Biochemist: The target is a PRC-barrel domain-containing protein: MRNHMKTTFGQEILTRKVVDAAGDLLGHLADFSVDMDTGDIVAILVVTESGLDPNELPWPTTDGLLAIPVEEVATIGSVIELSS

The starting nanobody, numbered sequentially along its chain, is: QVQLQESGGGLVQPGGSLRLSCAASGDTSKIYAMGWYRQAPGHQRELVAVKEILGSESYTESVKGRFTISRDNARKMVYLQMNSLKPEDTAVYYCNAEKRVYDGFPRSTYNYWGQGTQVTVSS

In silico complex, binder last:
Amino acid sequence: MRNHMKTTFGQEILTRKVVDAAGDLLGHLADFSVDMDTGDIVAILVVTESGLDPNELPWPTTDGLLAIPVEEVATIGSVIELSS
Amino acid sequence: QVQLQESGGGLVQPGGSLRLSCAASGDTSKIYAMGWYRQAPGHQRELVAVKEILGSESYTESVKGRFTISRDNARKMVYLQMNSLKPEDTAVYYCNAEKRVYDGFPRSTYNYWGQGTQVTVSS
Repeated sequence: MRNHMKTTFGQEILTRKVVDAAGDLLGHLADFSVDMDTGDIVAILVVTESGLDPNELPWPTTDGLLAIPVEEVATIGSVIELSS
Repeated sequence: QVQLQESGGGLVQPGGSLRLSCAASGDTSKIYAMGWYRQAPGHQRELVAVKEILGSESYTESVKGRFTISRDNARKMVYLQMNSLKPEDTAVYYCNAEKRVYDGFPRSTYNYWGQGTQVTVSS
């Protein structure tokens, strides 16, 4: 009767495409950023699509990857959708 | 800061066409959306069309099929091709740029506006 949150293994969703709220392709999931004091996932790390300039996008970069705060993730399905 | 300069407004007969242009200058990195709003006397400013950096477009219903937005991300330009103009399209048209910056949580969003260009559709 109680609904638990849906979970999966992180490896299952690596390389999934990441799209913005309009459904436009941003890149693919490469990694997670974890708060070492709490163990919380705080960001997803995204490799941008070829031809996109990361400096023109709103998110900061870490080692060449976009670091998107986890709060911006709306759904994780066949693609990872960001919220607006 | 981002400065926006519109051009291309004017007087045109019903059924005519105009092309608006807007150039962004200053600190123009991270402009996620550029678009056009309009305001007629006695009305609130309304969205006309917007183009996001990844390619998404949206239009207010009354201009679909007649207006086309395009954007040159490298030159920081946005254009509005207005065809089949009607008297109800008469308004001041404003360029808008929306800058999105993640400089800490929550995200910062900044909107910049041009001074407006008058479009008048009349005989």

Structural biologist: Every structure and binding effect here is a model prediction, and none should be taken as an experimental finding.

Biochemist: The first trial makes K30N and E52K in the binder. Should that pair be avoided?

Structural biologist: Yes, predicted binding drops sharply, and no reliable pose emerges. K30 in CDR1 hydrogen-bonds to the backbone of the target's N55 and L57, which a shorter asparagine may not reach. E52 in CDR2 sits near the target's like-charged D20 and D24, so lysine looks sensible, but the two effects can't be separated.

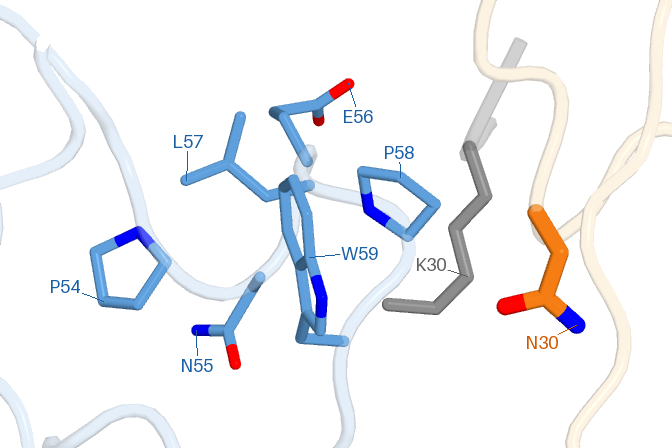
K30N near the target's N55, E56 and L57, with the old side chain gray, the new one orange and target residues blue. Each close-up shows one of several predicted models, with close polar atoms joined by dashes; the description keeps to bonds found in a majority of the models.

Biochemist: Imagine a version differing from the incumbent, our best design so far, only by S56R and Y102R. How would its affinity compare?

Structural biologist: Much lower, by prediction, with no dependable pose. S56 in CDR2 makes a backbone hydrogen bond to the target's D24. Y102 in CDR3 lies against the target's P58, W59, P60, P69 and E72, and hydrogen-bonds to P58, W59 and E72. That largely nonpolar patch may resist a charge, though either arginine could be responsible.

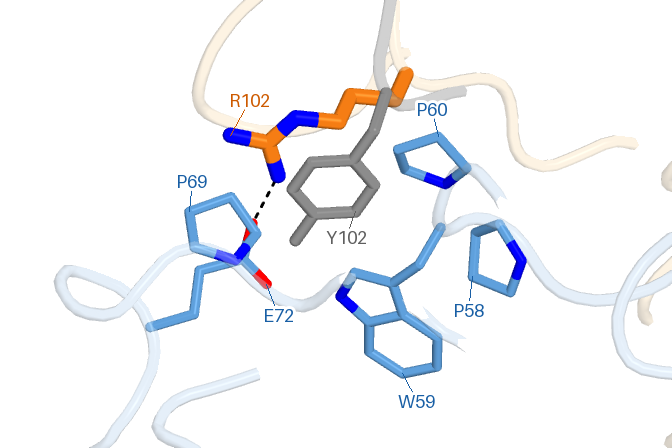
Y102R beside the target's P58, W59, P60, P69 and E72.

Biochemist: What's the binding outcome of Y102D alone?

Structural biologist: A large predicted reduction, again without a trustworthy pose. Aspartate is probably too short and polar to cover the target's prolines and tryptophan, and it would bring negative charge toward E72.

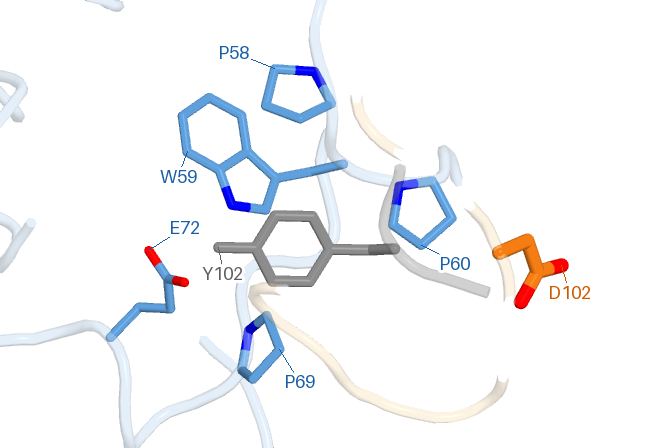
Y102D overlaid on the earlier pose, near the target's P58, W59, P69 and E72.

Biochemist: Does S56D favor or disfavor binding?

Structural biologist: The model strongly disfavors it and settles on no convincing complex. Aspartate could in principle keep serine's backbone bond, but its carboxylate is probably repelled by the target's D24.

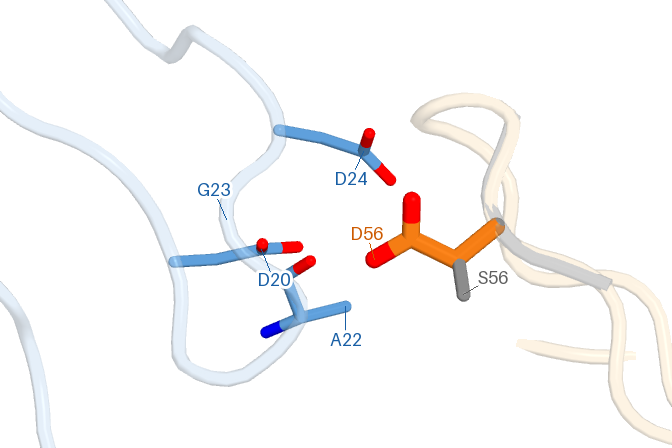
S56D overlaid on the earlier pose, near the target's D20, A22 and D24.

Biochemist: Is binding preserved with S56H and F105R?

Structural biologist: Preserved and improved, the model says, so this becomes the incumbent. H56 keeps the backbone bond to the target's D24 and adds packing against A22. In CDR3, F105 rested on the target's E71, whereas R105 finds no stable partner. The histidine's added contact is a plausible cause, but neither edit is isolated.

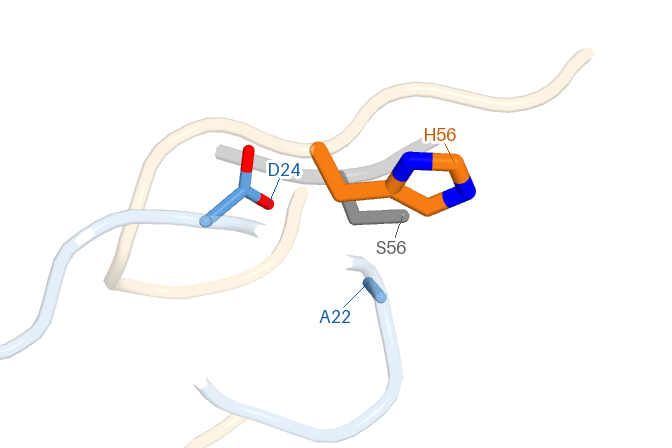
S56H beside the target's A22 and D24.

Biochemist: Should H56E be avoided?

Structural biologist: Yes, computed binding falls steeply, and the binder adopts another pose. Position 56 loses its contacts with the target's A22 and D24. Both acids tried here fare badly, which suggests repulsion from that acidic loop.

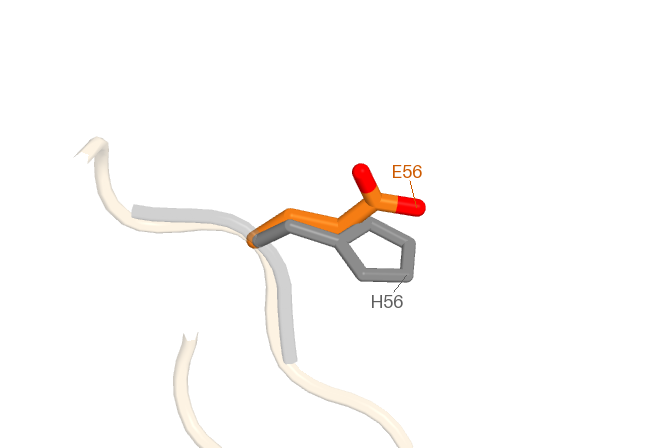
H56E, with no target residue close enough to be drawn.

Biochemist: Suppose the incumbent gains only T28K and L54I. How does affinity compare?

Structural biologist: It is predicted to be far lower, with no credible pose. T28 in CDR1 only grazes the target's E56, but L54 in CDR2 nestles among the target's D20, D24, L26 and L52. Isoleucine branches closer to the backbone and may fit poorly there, though the lysine could also contribute.

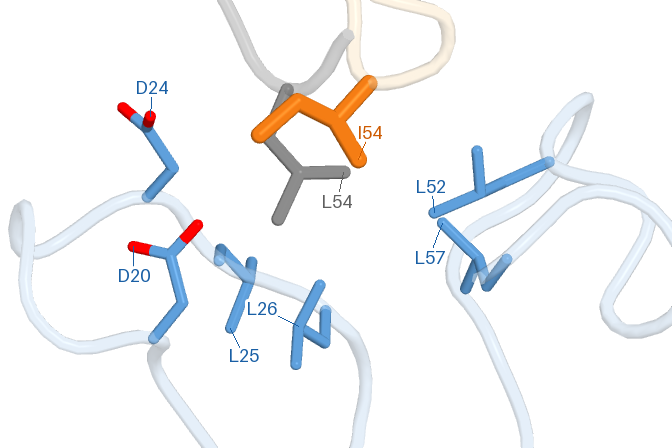
L54I among the target's D20, D24, L26 and L52.

Biochemist: What comes of G55Y with R100M?

Structural biologist: A large loss in modelled binding, and the pose becomes uncertain. G55 in CDR2 skims the target's D24, where tyrosine may lack room. R100 in CDR3 rests on the target's P58; methionine could pack similarly, but gives up a positive charge facing an acidic target. Either could matter.

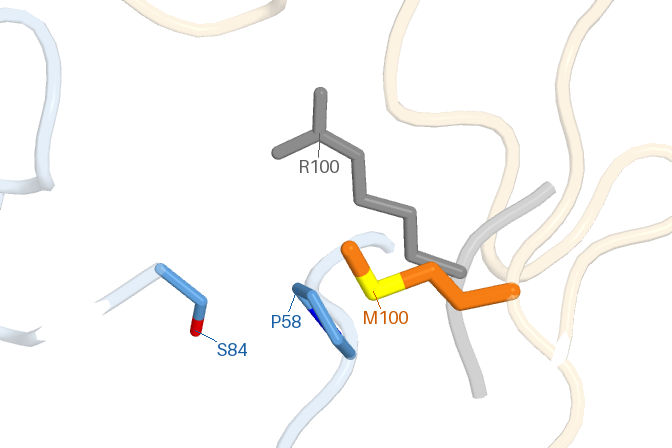
R100M overlaid on the earlier pose, near the target's P58 and S84.

Biochemist: Do I53L and R107Y favor or disfavor binding?

Structural biologist: They disfavor it in the prediction, so the incumbent stays. In CDR2, L53 keeps isoleucine's packing on the target's E56 and L57 and adds L52. In CDR3, Y107 keeps arginine's hydrogen bond to the target's S84 but no longer packs against it. That modest exchange doesn't clearly explain the decline.

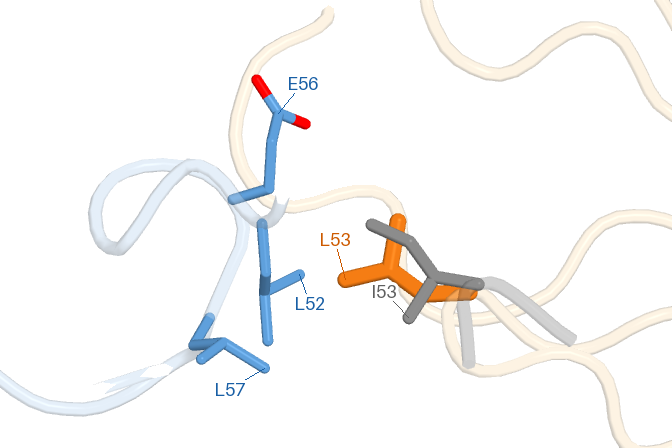
I53L beside the target's L52, E56 and L57.

Biochemist: Does binding survive L54N with R100I?

Structural biologist: No, it's predicted to be greatly reduced, with no pose to rely on. Asparagine puts a polar amide where leucine met the target's L26 and L52, while isoleucine replaces the long, charged side chain lying on P58. Both changes could hurt.

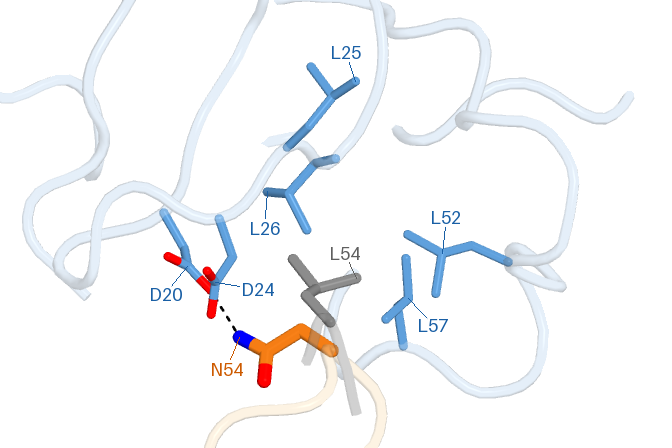
L54N among the target's D20, D24, L26 and L52.

Biochemist: Should we steer clear of E52A with G55A?

Structural biologist: Yes, expected binding drops heavily. A52 removes the acid near the target's D20 and D24 and makes no lasting contact, while A55 gains a backbone hydrogen bond to D24. Both look helpful, so the contacts don't explain this. Perhaps the loop needs glycine's flexibility.

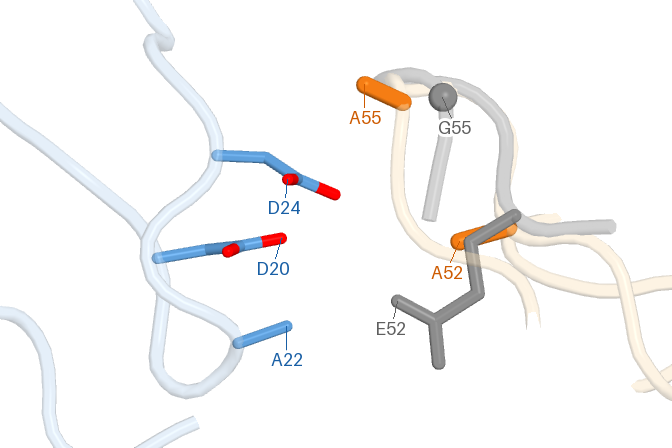
E52A and G55A near the target's D20, A22 and D24.

Biochemist: Picture the incumbent with just Y102M and R107Q. Where does its affinity stand?

Structural biologist: Higher, as modelled, and both edits carry forward. In the outgoing incumbent, Y102 packs only on the target's P58 and W59. M102 keeps the backbone bond to P58 and packs on W59, P69 and E72, so a flexible nonpolar chain seems to suit this patch. Q107 retains the hydrogen bond to the target's S84 and now leans on P58, while the binder's R105 reaches P69. The gain belongs to the pair.

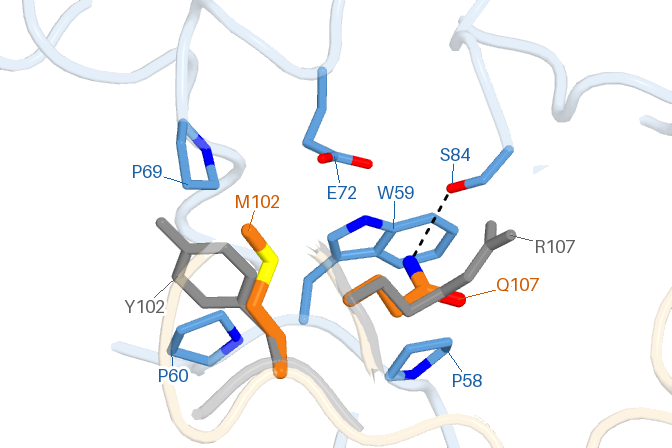
Y102M and R107Q near the target's P58, W59, P69, E72 and S84.

Biochemist: What's the outcome of L54F with Q107F?

Structural biologist: A predicted reduction, with a shifted pose. F54 leaves leucine's site for the target's A43, P60, A67 and P69. F107 trades the target's S84 for packing on E56, L57 and P58, plus a backbone bond to E56. Meanwhile, the binder's K30 loses its hydrogen bonds to N55 and E56, and Y32 loses its bond to D20. The new contacts apparently don't compensate.

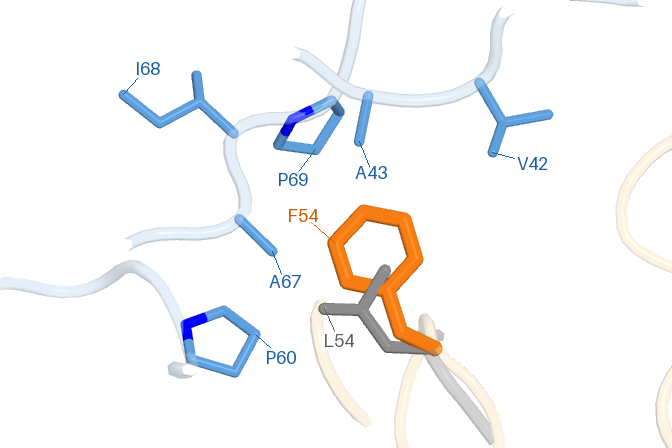
L54F, with the old binder overlaid on the new pose, near the target's A43, P60, A67 and P69.

Biochemist: Do Y32G and L54N help or hinder binding?

Structural biologist: They hinder it severely in the model, leaving no well-defined pose. Y32 in CDR1 bridges two target loops, hydrogen-bonding to D20 and packing on P58, and glycine has no side chain to do either. Asparagine again removes the leucine's nonpolar packing, so the blame can't be apportioned.

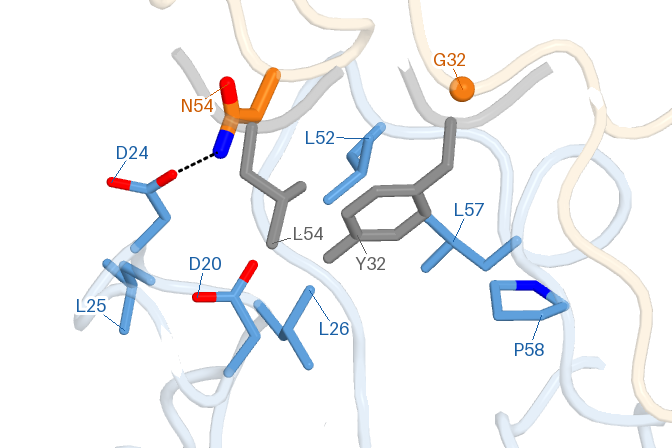
Y32G and L54N near the target's D20, D24, L26, L52 and P58.

Biochemist: Is binding preserved with I31A and L54F?

Structural biologist: No, the prediction is far weaker, and no pose is convincing. I31 in CDR1 only brushes the target's E56, though it might support its own loop. Phenylalanine may be too bulky for leucine's site by the target's L26 and L52, which would also fit its earlier displacement.

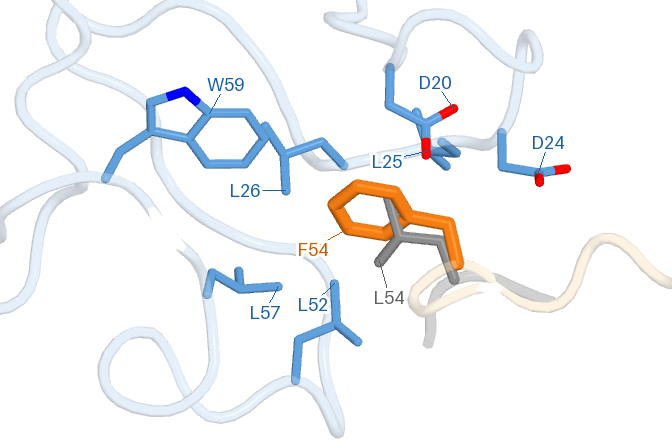
L54F overlaid on the earlier pose, near the target's D20, D24, L26 and L52.

Biochemist: Should E52H be avoided?

Structural biologist: No, it boosts predicted binding and joins the incumbent. Glutamate sat near the target's D20 and D24, while histidine makes only glancing contact with A22 and D24. Relief of repulsion is the likely reason. Lysine and alanine also removed the acid, but each came with a second edit that may have masked a benefit, or histidine may simply fit better.

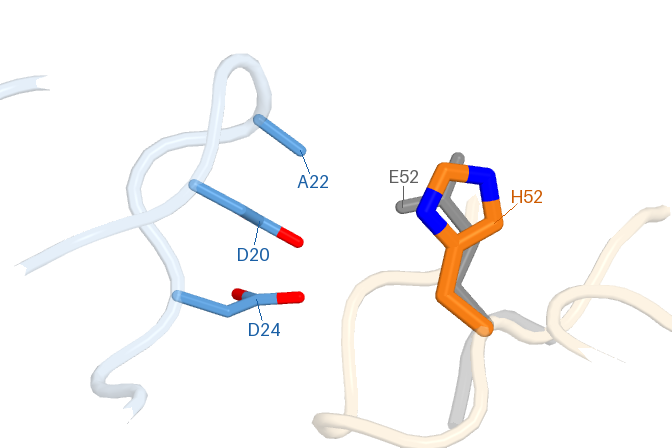
E52H near the target's D20, A22 and D24.

Biochemist: Imagine changing only T28N and P106T. How would affinity compare?

Structural biologist: It comes out higher in the model, making this the incumbent. N28 grazes the target's E56 as threonine did, and CDR3 position 106 has no stable target contact before or after. Elsewhere, the binder's R105 gains packing on the target's V42, while M102 loses its backbone bond to P58. Removing proline may let CDR3 resettle, but the contacts don't establish the cause.

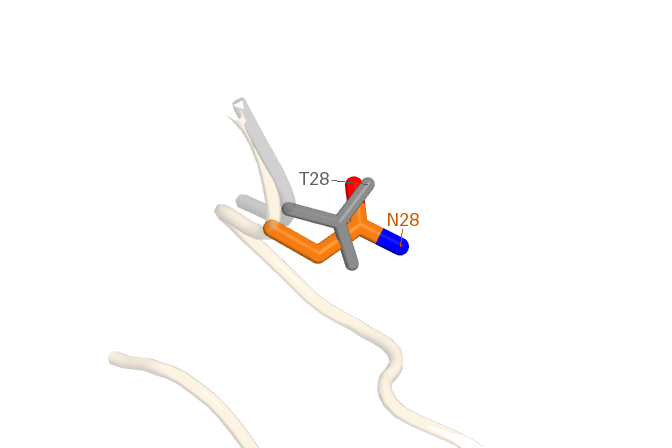
T28N, with no target residue close enough to be drawn.

Biochemist: Which design is best overall?

Structural biologist: That one, with a confidently modelled interface and predicted binding far better than the start. It carries T28N, E52H, S56H, Y102M, F105R, P106T and R107Q: QVQLQESGGGLVQPGGSLRLSCAASGDNSKIYAMGWYRQAPGHQRELVAVKHILGHESYTESVKGRFTISRDNARKMVYLQMNSLKPEDTAVYYCNAEKRVMDGRTQSTYNYWGQGTQVTVSS

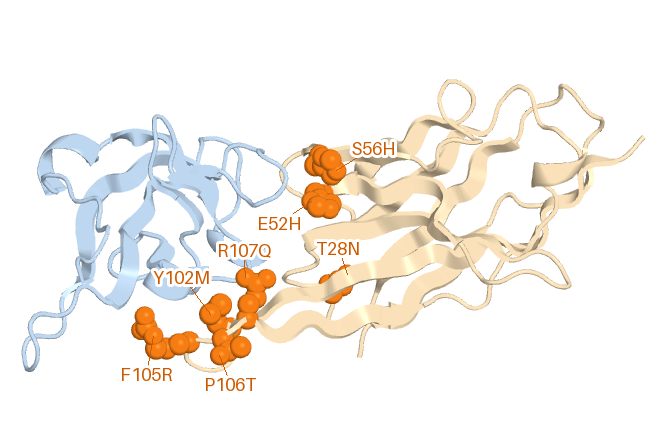
The final complex, with the target pale blue, the binder pale orange and the changed side chains as orange spheres.

Biochemist: So what does this target want from a binder?

Structural biologist: In CDR2, the predictions favor leucine at 54 against the target's L26 and L52, flanked by I53 on E56 and L57 and by glycine at 55. Histidines at 52 and 56 suit the acidic loop around the target's D20 and D24.

In CDR3, they favor a sizeable uncharged side chain at 102, here methionine, covering the target's W59, P60 and P69. The binder's R100 and Q107 pack on P58 and hydrogen-bond to S84, with Q107 also bonding to E72. R105 ends up against V42 and P69, forming a salt bridge with E71.

Three original binder contacts also persist: K30 bonds to the target's backbone from N55 to L57, Y32 links D20 and P58, and framework K76 forms a salt bridge with E56.

The predictions argue most clearly against acids at binder positions 52, 56 and 102. Every replacement of K30, Y32, I53, L54, G55 or R100 also fares worse, though always alongside another edit, so the case for keeping each is less direct.